# A minibinder for a glycoside hydrolase family 95-like protein

A tryptophan in a loop formed the centre of this site on a glycoside hydrolase family 95-like protein from Cytophagales. Every structure and outcome described here was computed, and none was measured at the bench.

Target sequence: MLLQSQLSDVHLLAALPAAWRTGHVSGLVARGGFVVDMDWRDGKLTKARVLSRTGAPLRLRTNQPVQVKDVAATTTTSQVYDQTQYVTSFPTKAGKTYEIVAQ

Starting minibinder, 91 residues: GSREELRRRMKEIMRAFFEFLMAEEGGYLPENYEFELENSPREFLRALKEVYLRYRRRGMERLARAVRRYFEATKRLMREFGVESDESLDQ

In silico complex, binder last:
Amino acid sequence: MLLQSQLSDVHLLAALPAAWRTGHVSGLVARGGFVVDMDWRDGKLTKARVLSRTGAPLRLRTNQPVQVKDVAATTTTSQVYDQTQYVTSFPTKAGKTYEIVAQ
Amino acid sequence: GSREELRRRMKEIMRAFFEFLMAEEGGYLPENYEFELENSPREFLRALKEVYLRYRRRGMERLARAVRRYFEATKRLMREFGVESDESLDQ
């Protein structure tokens, strides 16, 4: 992945307050042509779905480890303020939806 | 009834704040989406205070001021419908 202008970080539940115990959102549009659905329970992400409109490479940023179903992905970590963040990267196909499961 | 109206107007503020967070923290665009969040007005005030204090600790004063506006709007709405709260951003 040498074309960084095509990469977009999709930041799942980036600033979820602890008082937001249970919820759902669908149809959020992220930079890079991705449509995101997220479910959380007890303040933690349980599941997400990401539709790739364009087939751009995807970088998922989360505050917890995740797996991408049926995809070999690369995960790195970084420290942002007082939090460890995980970046999971993989190529996508246009029109395909990827399931993301919290670990 | 007035309870239904409070719920409706609370949902509008909750949605606006959710959009604020998603834009500022996640880079999402404000397009058609569906949103479900289970919070009482008091729980929502606690969430706003949590985010406000986080931004203050990080030196993000512009964002903290924005969250303060959501907090104050929520308290004004609650007062309008006779719902009391002792939550304060001043500690």

That tryptophan, target W20, was surrounded by binder F17, F18, L21, L37, F44 and A47. The binder's strand paired with target H24 and S26, and the loop after its first helix lay against a mostly hydrophobic patch around target L28, A30 and V36. Each variant was made from, and compared with, the best design so far, called the template.

## The loop after helix 1 and its surroundings

G27Y+M60L gave a large predicted gain. The binder's loop glycine had only grazed target R31, whereas the tyrosine lay against target H11, L28, A30 and V36 and hydrogen-bonded to the H11 backbone. Binder Y28 gave up that same bond and paired with the backbone of target V29. Binder L60 met target Y81 as the methionine had, so the tyrosine seemed the likelier cause, though neither swap was isolated. This variant became the template.

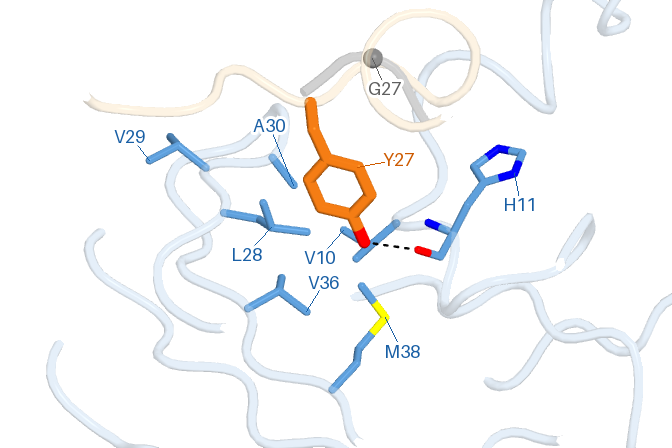
G27Y, with the old binder laid onto the new pose, the old residue gray, the new one orange, and target residues including H11, L28, A30 and V36 blue. Here and below, any dashes link polar atoms that lie close in one sampled model; the text counts only contacts that most of the models share.

With Y27G+E43D+L48I, predicted affinity was much lower. Binder position 27 lost its hold on the hydrophobic patch, and the pose shifted. In helix 2, the shorter D43 lacked the salt bridge from E43 to target R21, while binder position 48 had no lasting target contact in either form.

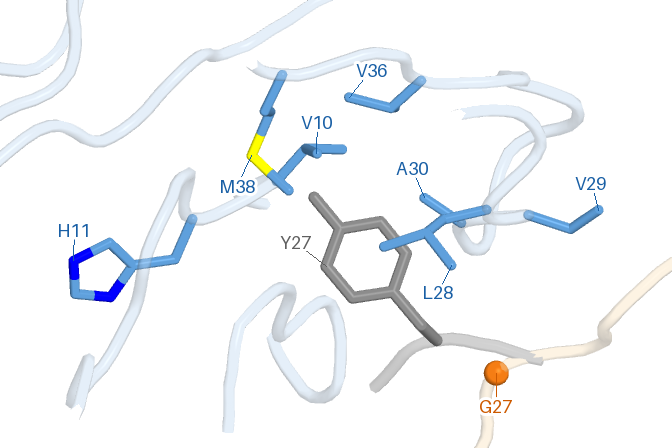
Y27G beside target H11, L28, A30 and V36.

Y27G+L37F reduced predicted binding. The glycine only skimmed target V29, A30 and R31, although binder Y28 recovered its bond to the target H11 backbone. On the binder's strand, L37 had touched target W20 and W40, but phenylalanine reached only W20. A larger side chain had not meant wider contact.

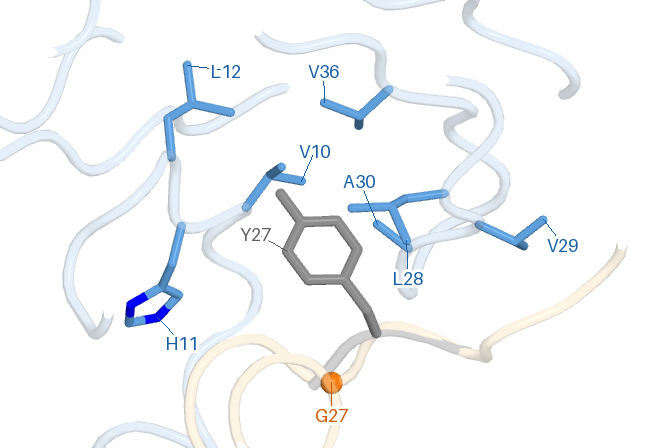
Y27G with target V10, H11, L12 and L28.

Predicted binding was essentially unchanged by P30F+E43D, and the template was kept. The loop proline had rested on target G27 and V29, while the phenylalanine found no steady partner. Binder D43 again lacked the salt bridge to target R21, and binder F44 gained contact with target W20. The salt bridge therefore appeared dispensable, at least in this combination.

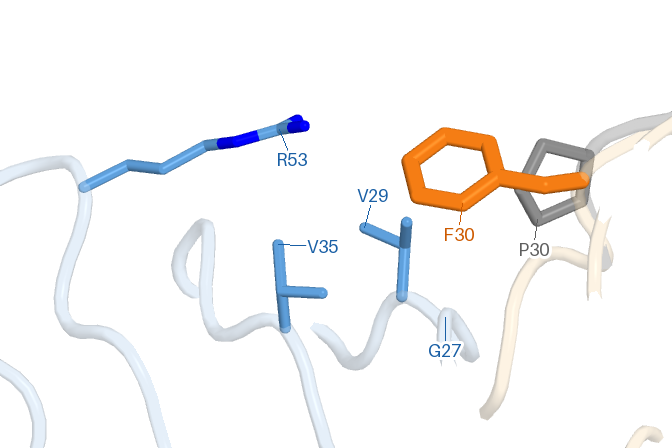
P30F near target G27, V29, V35 and R53.

## The strand and the flanking helices

Y28K+L37F+R57Q brought a predicted loss. Binder K28 kept the backbone bond to target V29 but not the tyrosine's packing against it. Binder F37 again missed target W40, and neutral Q57 in helix 2 could not replace the arginine's salt bridge to target D82. Any of these could have contributed.

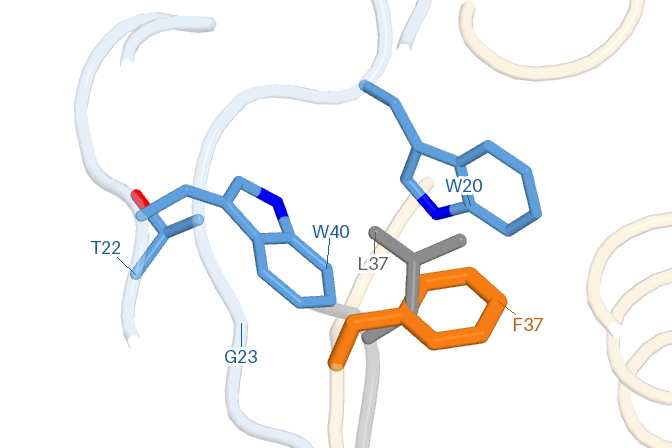
L37F among target W20, T22, G23 and W40.

For E25Q+Y33H+E38D, predicted affinity was lower. Binder Q25 still touched target H11, and binder D38 kept the backbone bond to target T22. At loop position 33, histidine met target G27 and L28 where tyrosine had met V25 and G27, and binder P30 came away from target G27. These modest rearrangements did not clearly explain the result.

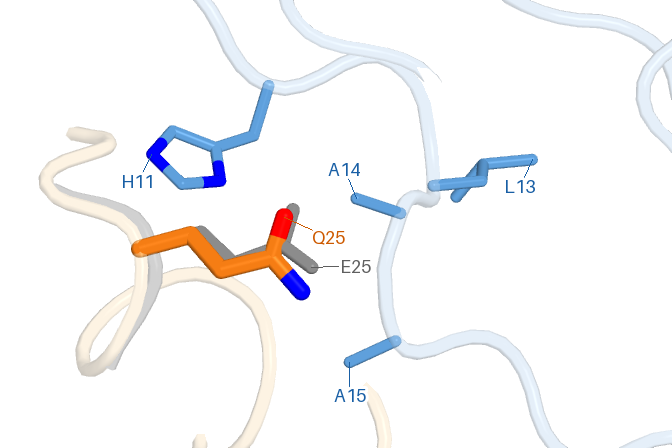
E25Q beside target H11, L13, A14 and A15.

Y27G+P30I sharply reduced predicted binding. Binder I30 made a backbone bond to target G27 and touched target V35, but the glycine left the hydrophobic patch and the pose shifted. New contacts along the binder's strand apparently did not make up for the missing ring.

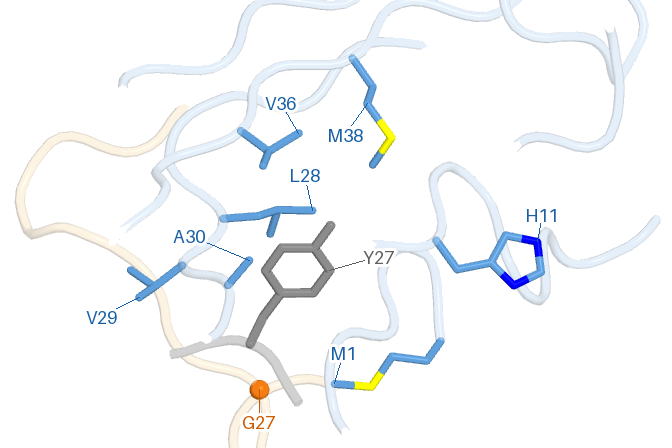
Y27G with target M1, H11, L28, A30 and V36.

A predicted loss followed P30S+Y33N. The serine hydrogen-bonded to the backbone of target G27, replacing the proline's packing on target G27 and V29. The asparagine only brushed target S26 and G27, where tyrosine had covered V25 and G27. Added hydrogen bonds seemed a poor trade for nonpolar contact here, perhaps because polar groups must shed water to form them.

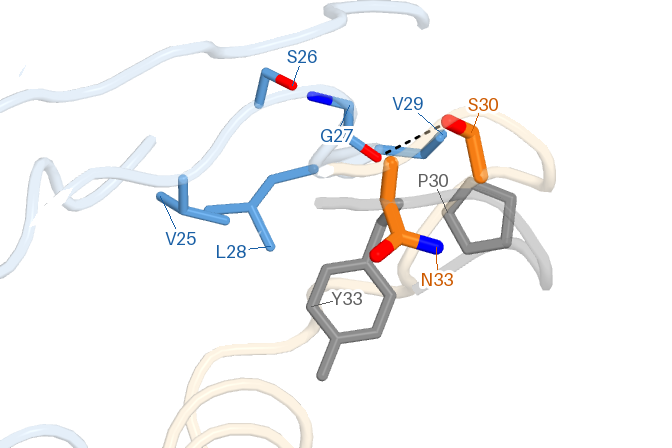
P30S and Y33N along target V25, S26, G27, L28 and V29.

Predicted affinity was far lower with Y27L+L37K+E43Q. Binder L27 retained target L28 and A30 but missed H11 and V36, and had no hydroxyl to offer the H11 backbone. Binder K37 touched target T22 instead of W20 and W40, and binder Q43 lost the salt bridge to target R21. The backbone bond between binder E38 and target T22 also went, so loop and strand may both have suffered.

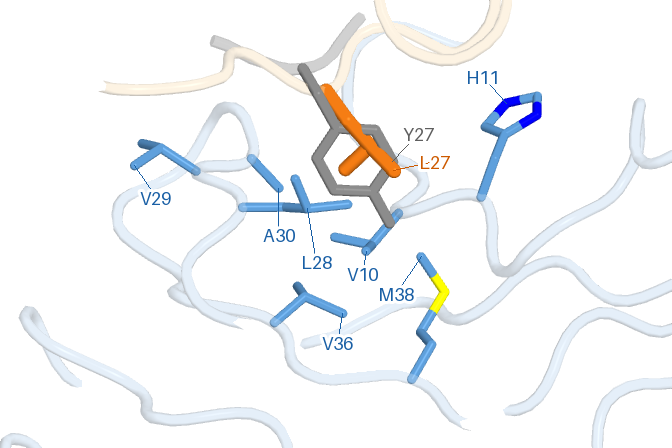
Y27L beside target H11, L28, A30 and V36.

F17M+E34Q lowered predicted affinity. In helix 1, the phenylalanine had lain against target W20, which methionine scarcely reached. Binder Q34 kept the strand's backbone bond to target S26. Lost aromatic packing was the more visible explanation, although removal of the charge was not tested separately.

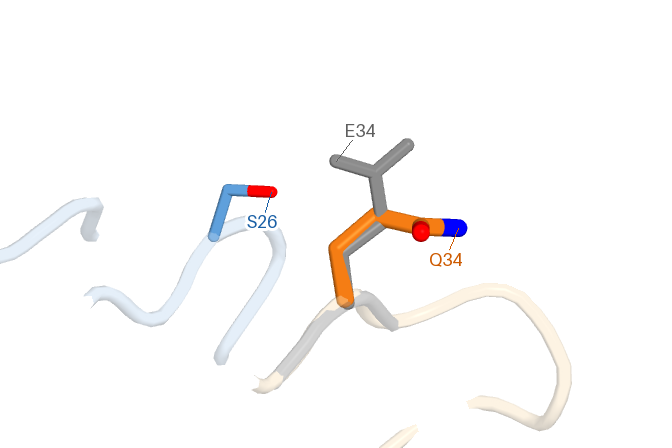
E34Q opposite target S26.

Y27A+E50K produced a large predicted loss. The model could not place this binder reliably, so no new contacts could be read. In the template, Y27 had covered the hydrophobic patch, and E50 in helix 2 had hydrogen-bonded to the backbone of target A18 and A19. Alanine lacks the ring, and a lysine side chain cannot accept hydrogen bonds as a carboxylate does, so two anchors had plausibly gone together.

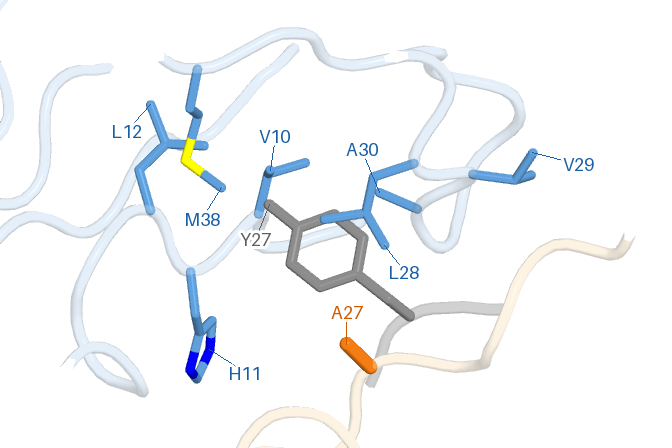
Y27A with target V10, H11, L28 and A30.

Y27G+L29E+P30F improved predicted binding and became the template. Binder G27 now made a backbone bond to target R31. Binder E29 paired with and leaned on target V29, where leucine had touched target L28, and binder F30 took up L28 in place of the proline's contacts with target G27 and V29.

Binder Y28 also returned to target L28 and the H11 backbone. Earlier variants lacking Y27 had all fallen short of their template, including one in which Y28 regained that bond. The loop had probably rearranged as a unit, with the neighbouring tyrosine on the patch and backbone bonds on either side.

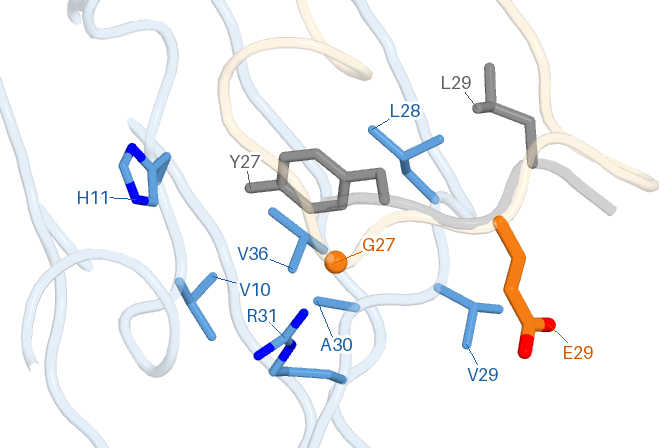
Y27G and L29E beside target H11, L28, V29, A30 and R31.

## Around target W20 and along helix 2

G1M+L21I+N39L gave lower predicted affinity. The binder's first residue made no steady contact either way. In helix 1, I21 lost the leucine's contact with target W20. Binder L39 still touched W20 but lacked the asparagine's hydrogen bonds to the backbone of target A19 and R21. Next door, binder E38 lost its backbone bond to target T22, suggesting that the end of the strand pairing had loosened.

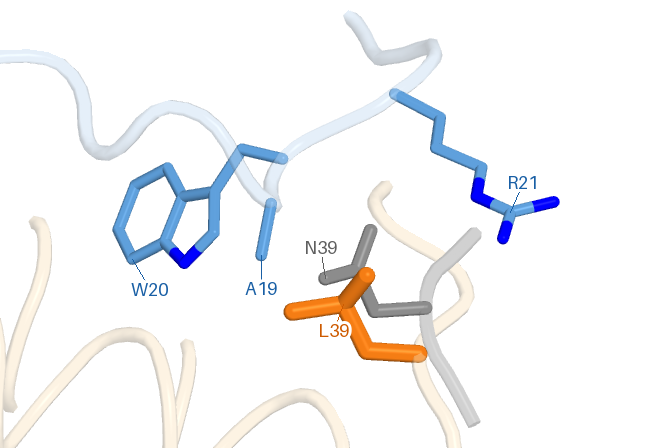
N39L next to target A19, W20 and R21.

Predicted binding was greatly reduced by F30Y+E38L+F44I. Binder Y30 met target L28 as phenylalanine had. Binder L38 still touched target T22 but no longer bonded to its backbone, and I44 in helix 2 lost the ring's contact with target W20. The contacts pointed more to those latter two swaps, without separating them.

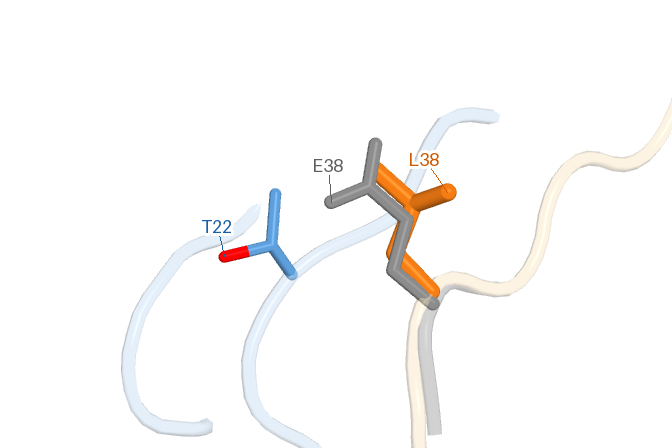
E38L opposite target T22.

N39D+F44Y+R58W left predicted affinity about level and was not carried forward. Binder D39 lost the asparagine's contacts with target A19, W20 and R21, and binder Y44 only grazed W20. In helix 2, W58 spread over target Y81, D82 and Q83, exchanging the arginine's salt bridge to D82 for a hydrogen bond. The broader packing there may have offset what was lost near target W20.

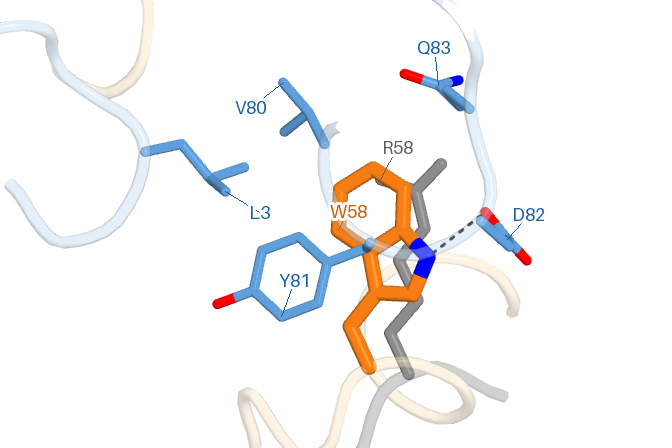
R58W among target V80, Y81, D82 and Q83.

With L21I+L37P+N39V, predicted affinity was higher, and this variant became the template. Binder position 21 moved from target W20 to L16, while binder M14 gained contact with W20. Binder P37 kept target W20 but not W40, and binder V39 kept W20 without the asparagine's hydrogen bonds. Binder E25 and E34 gained hydrogen bonds to target H11 and S26, respectively.

Compact nonpolar side chains may have fitted well together around the tryptophan. L21I had also appeared in a predicted loss, and no swap could be credited alone.

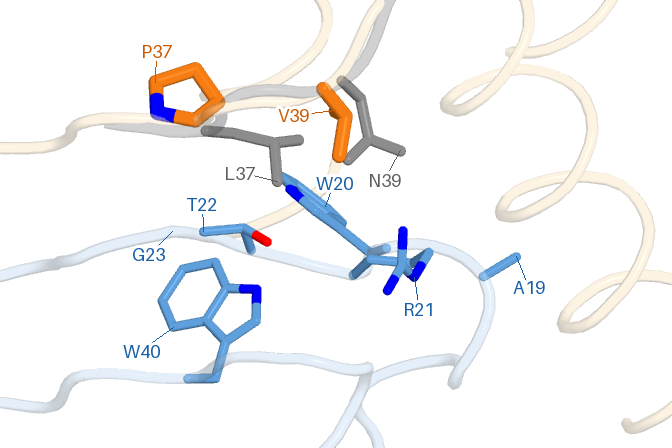
N39V and L37P around target A19, W20, R21, T22 and W40.

E29S+V39N+E43D led to a large predicted loss. Binder S29 kept the backbone bond to target V29 but lost the longer side chain's packing. Binder N39 touched target W20 without recovering its earlier hydrogen bonds, and binder position 43 remained marginal. Binder F18 and F35 lost target L13 and V25, respectively. These scattered changes only partly explained the size of the effect.

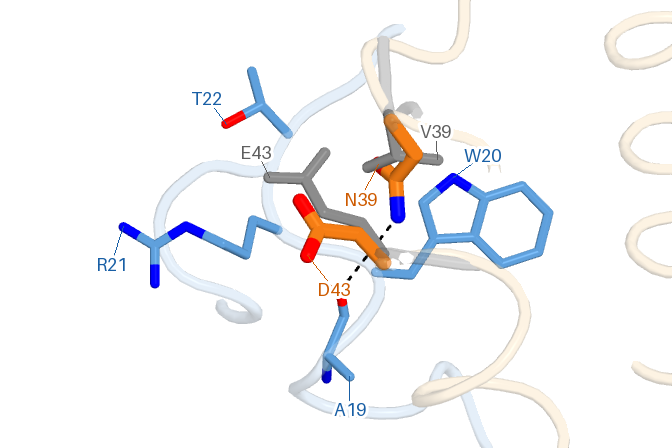
V39N and E43D near target A19, W20, R21 and T22.

For V39T+E50T+R54E, predicted affinity was much lower. Binder T39 added a hydrogen bond to target W20 and stayed against it. In helix 2, however, T50 kept only target P17, losing the glutamate's bonds to the A18 and A19 backbone, and binder E54 lost the arginine's bond to the target A15 backbone. Binder F18 also left target L13 and W20. Long polar side chains probably helped helix 2 reach this target loop, though the threonine at binder position 39 could also have contributed.

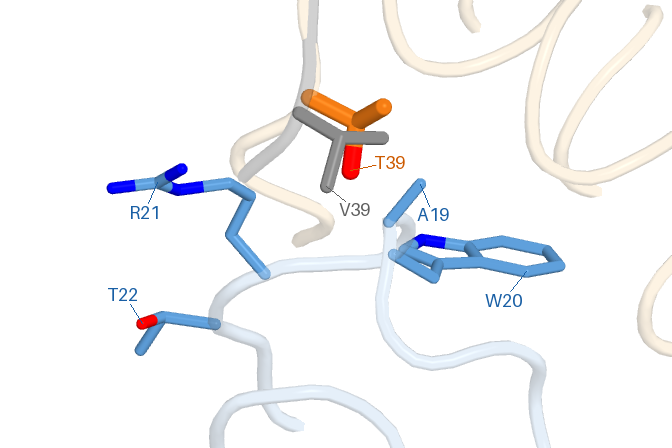
V39T beside target A19, W20, R21 and T22.

## The whole interface

The best design was the template produced by L21I+L37P+N39V. It differed from the start by L21I+L29E+P30F+L37P+N39V+M60L, with position 27 back at glycine. Its predicted binding was greatly improved over the start, and its interface was modelled with confidence.

Final sequence: GSREELRRRMKEIMRAFFEFIMAEEGGYEFENYEFEPEVSPREFLRALKEVYLRYRRRGLERLARAVRRYFEATKRLMREFGVESDESLDQ

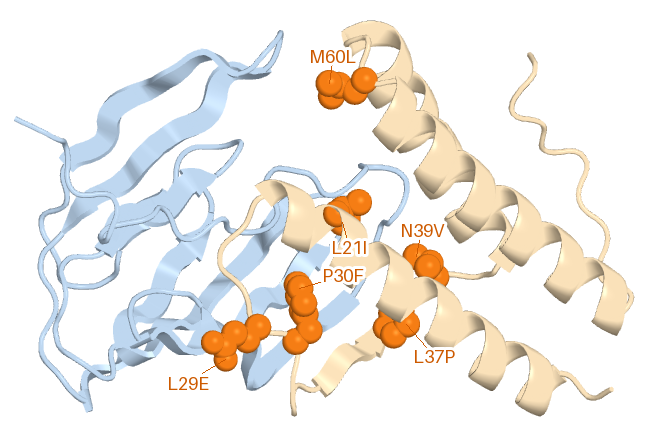
The whole final complex, with the target pale blue, the binder pale orange and the side chains that differ from the start as orange spheres.

The predictions favored a nonpolar enclosure for target W20, with aromatic rings at binder positions 17, 18, 35 and 44, joined by M14 and the compact P37 and V39. They also favored a tyrosine covering target L28, A30 and V36 while bonding to the H11 backbone. Binder position 27 could supply it, as could position 28, which did best alongside G27, E29 and F30. Backbone pairing from binder positions 27, 29, 34, 36 and 38 ran between these two regions. In helix 2, the favored design held the target's backbone with a long acidic side chain at 50 and a long basic one at 54, while binder R58 and L60 rested on target Y81.

The changes to avoid, all judged in combination with other swaps, were removing the loop tyrosine without reshaping its neighbours, replacing the rings at binder positions 17, 33 or 44 with smaller or nonaromatic groups, placing phenylalanine or lysine at 37, disturbing the backbone bond at 38, and shortening or reversing the charged side chains at 50 and 54.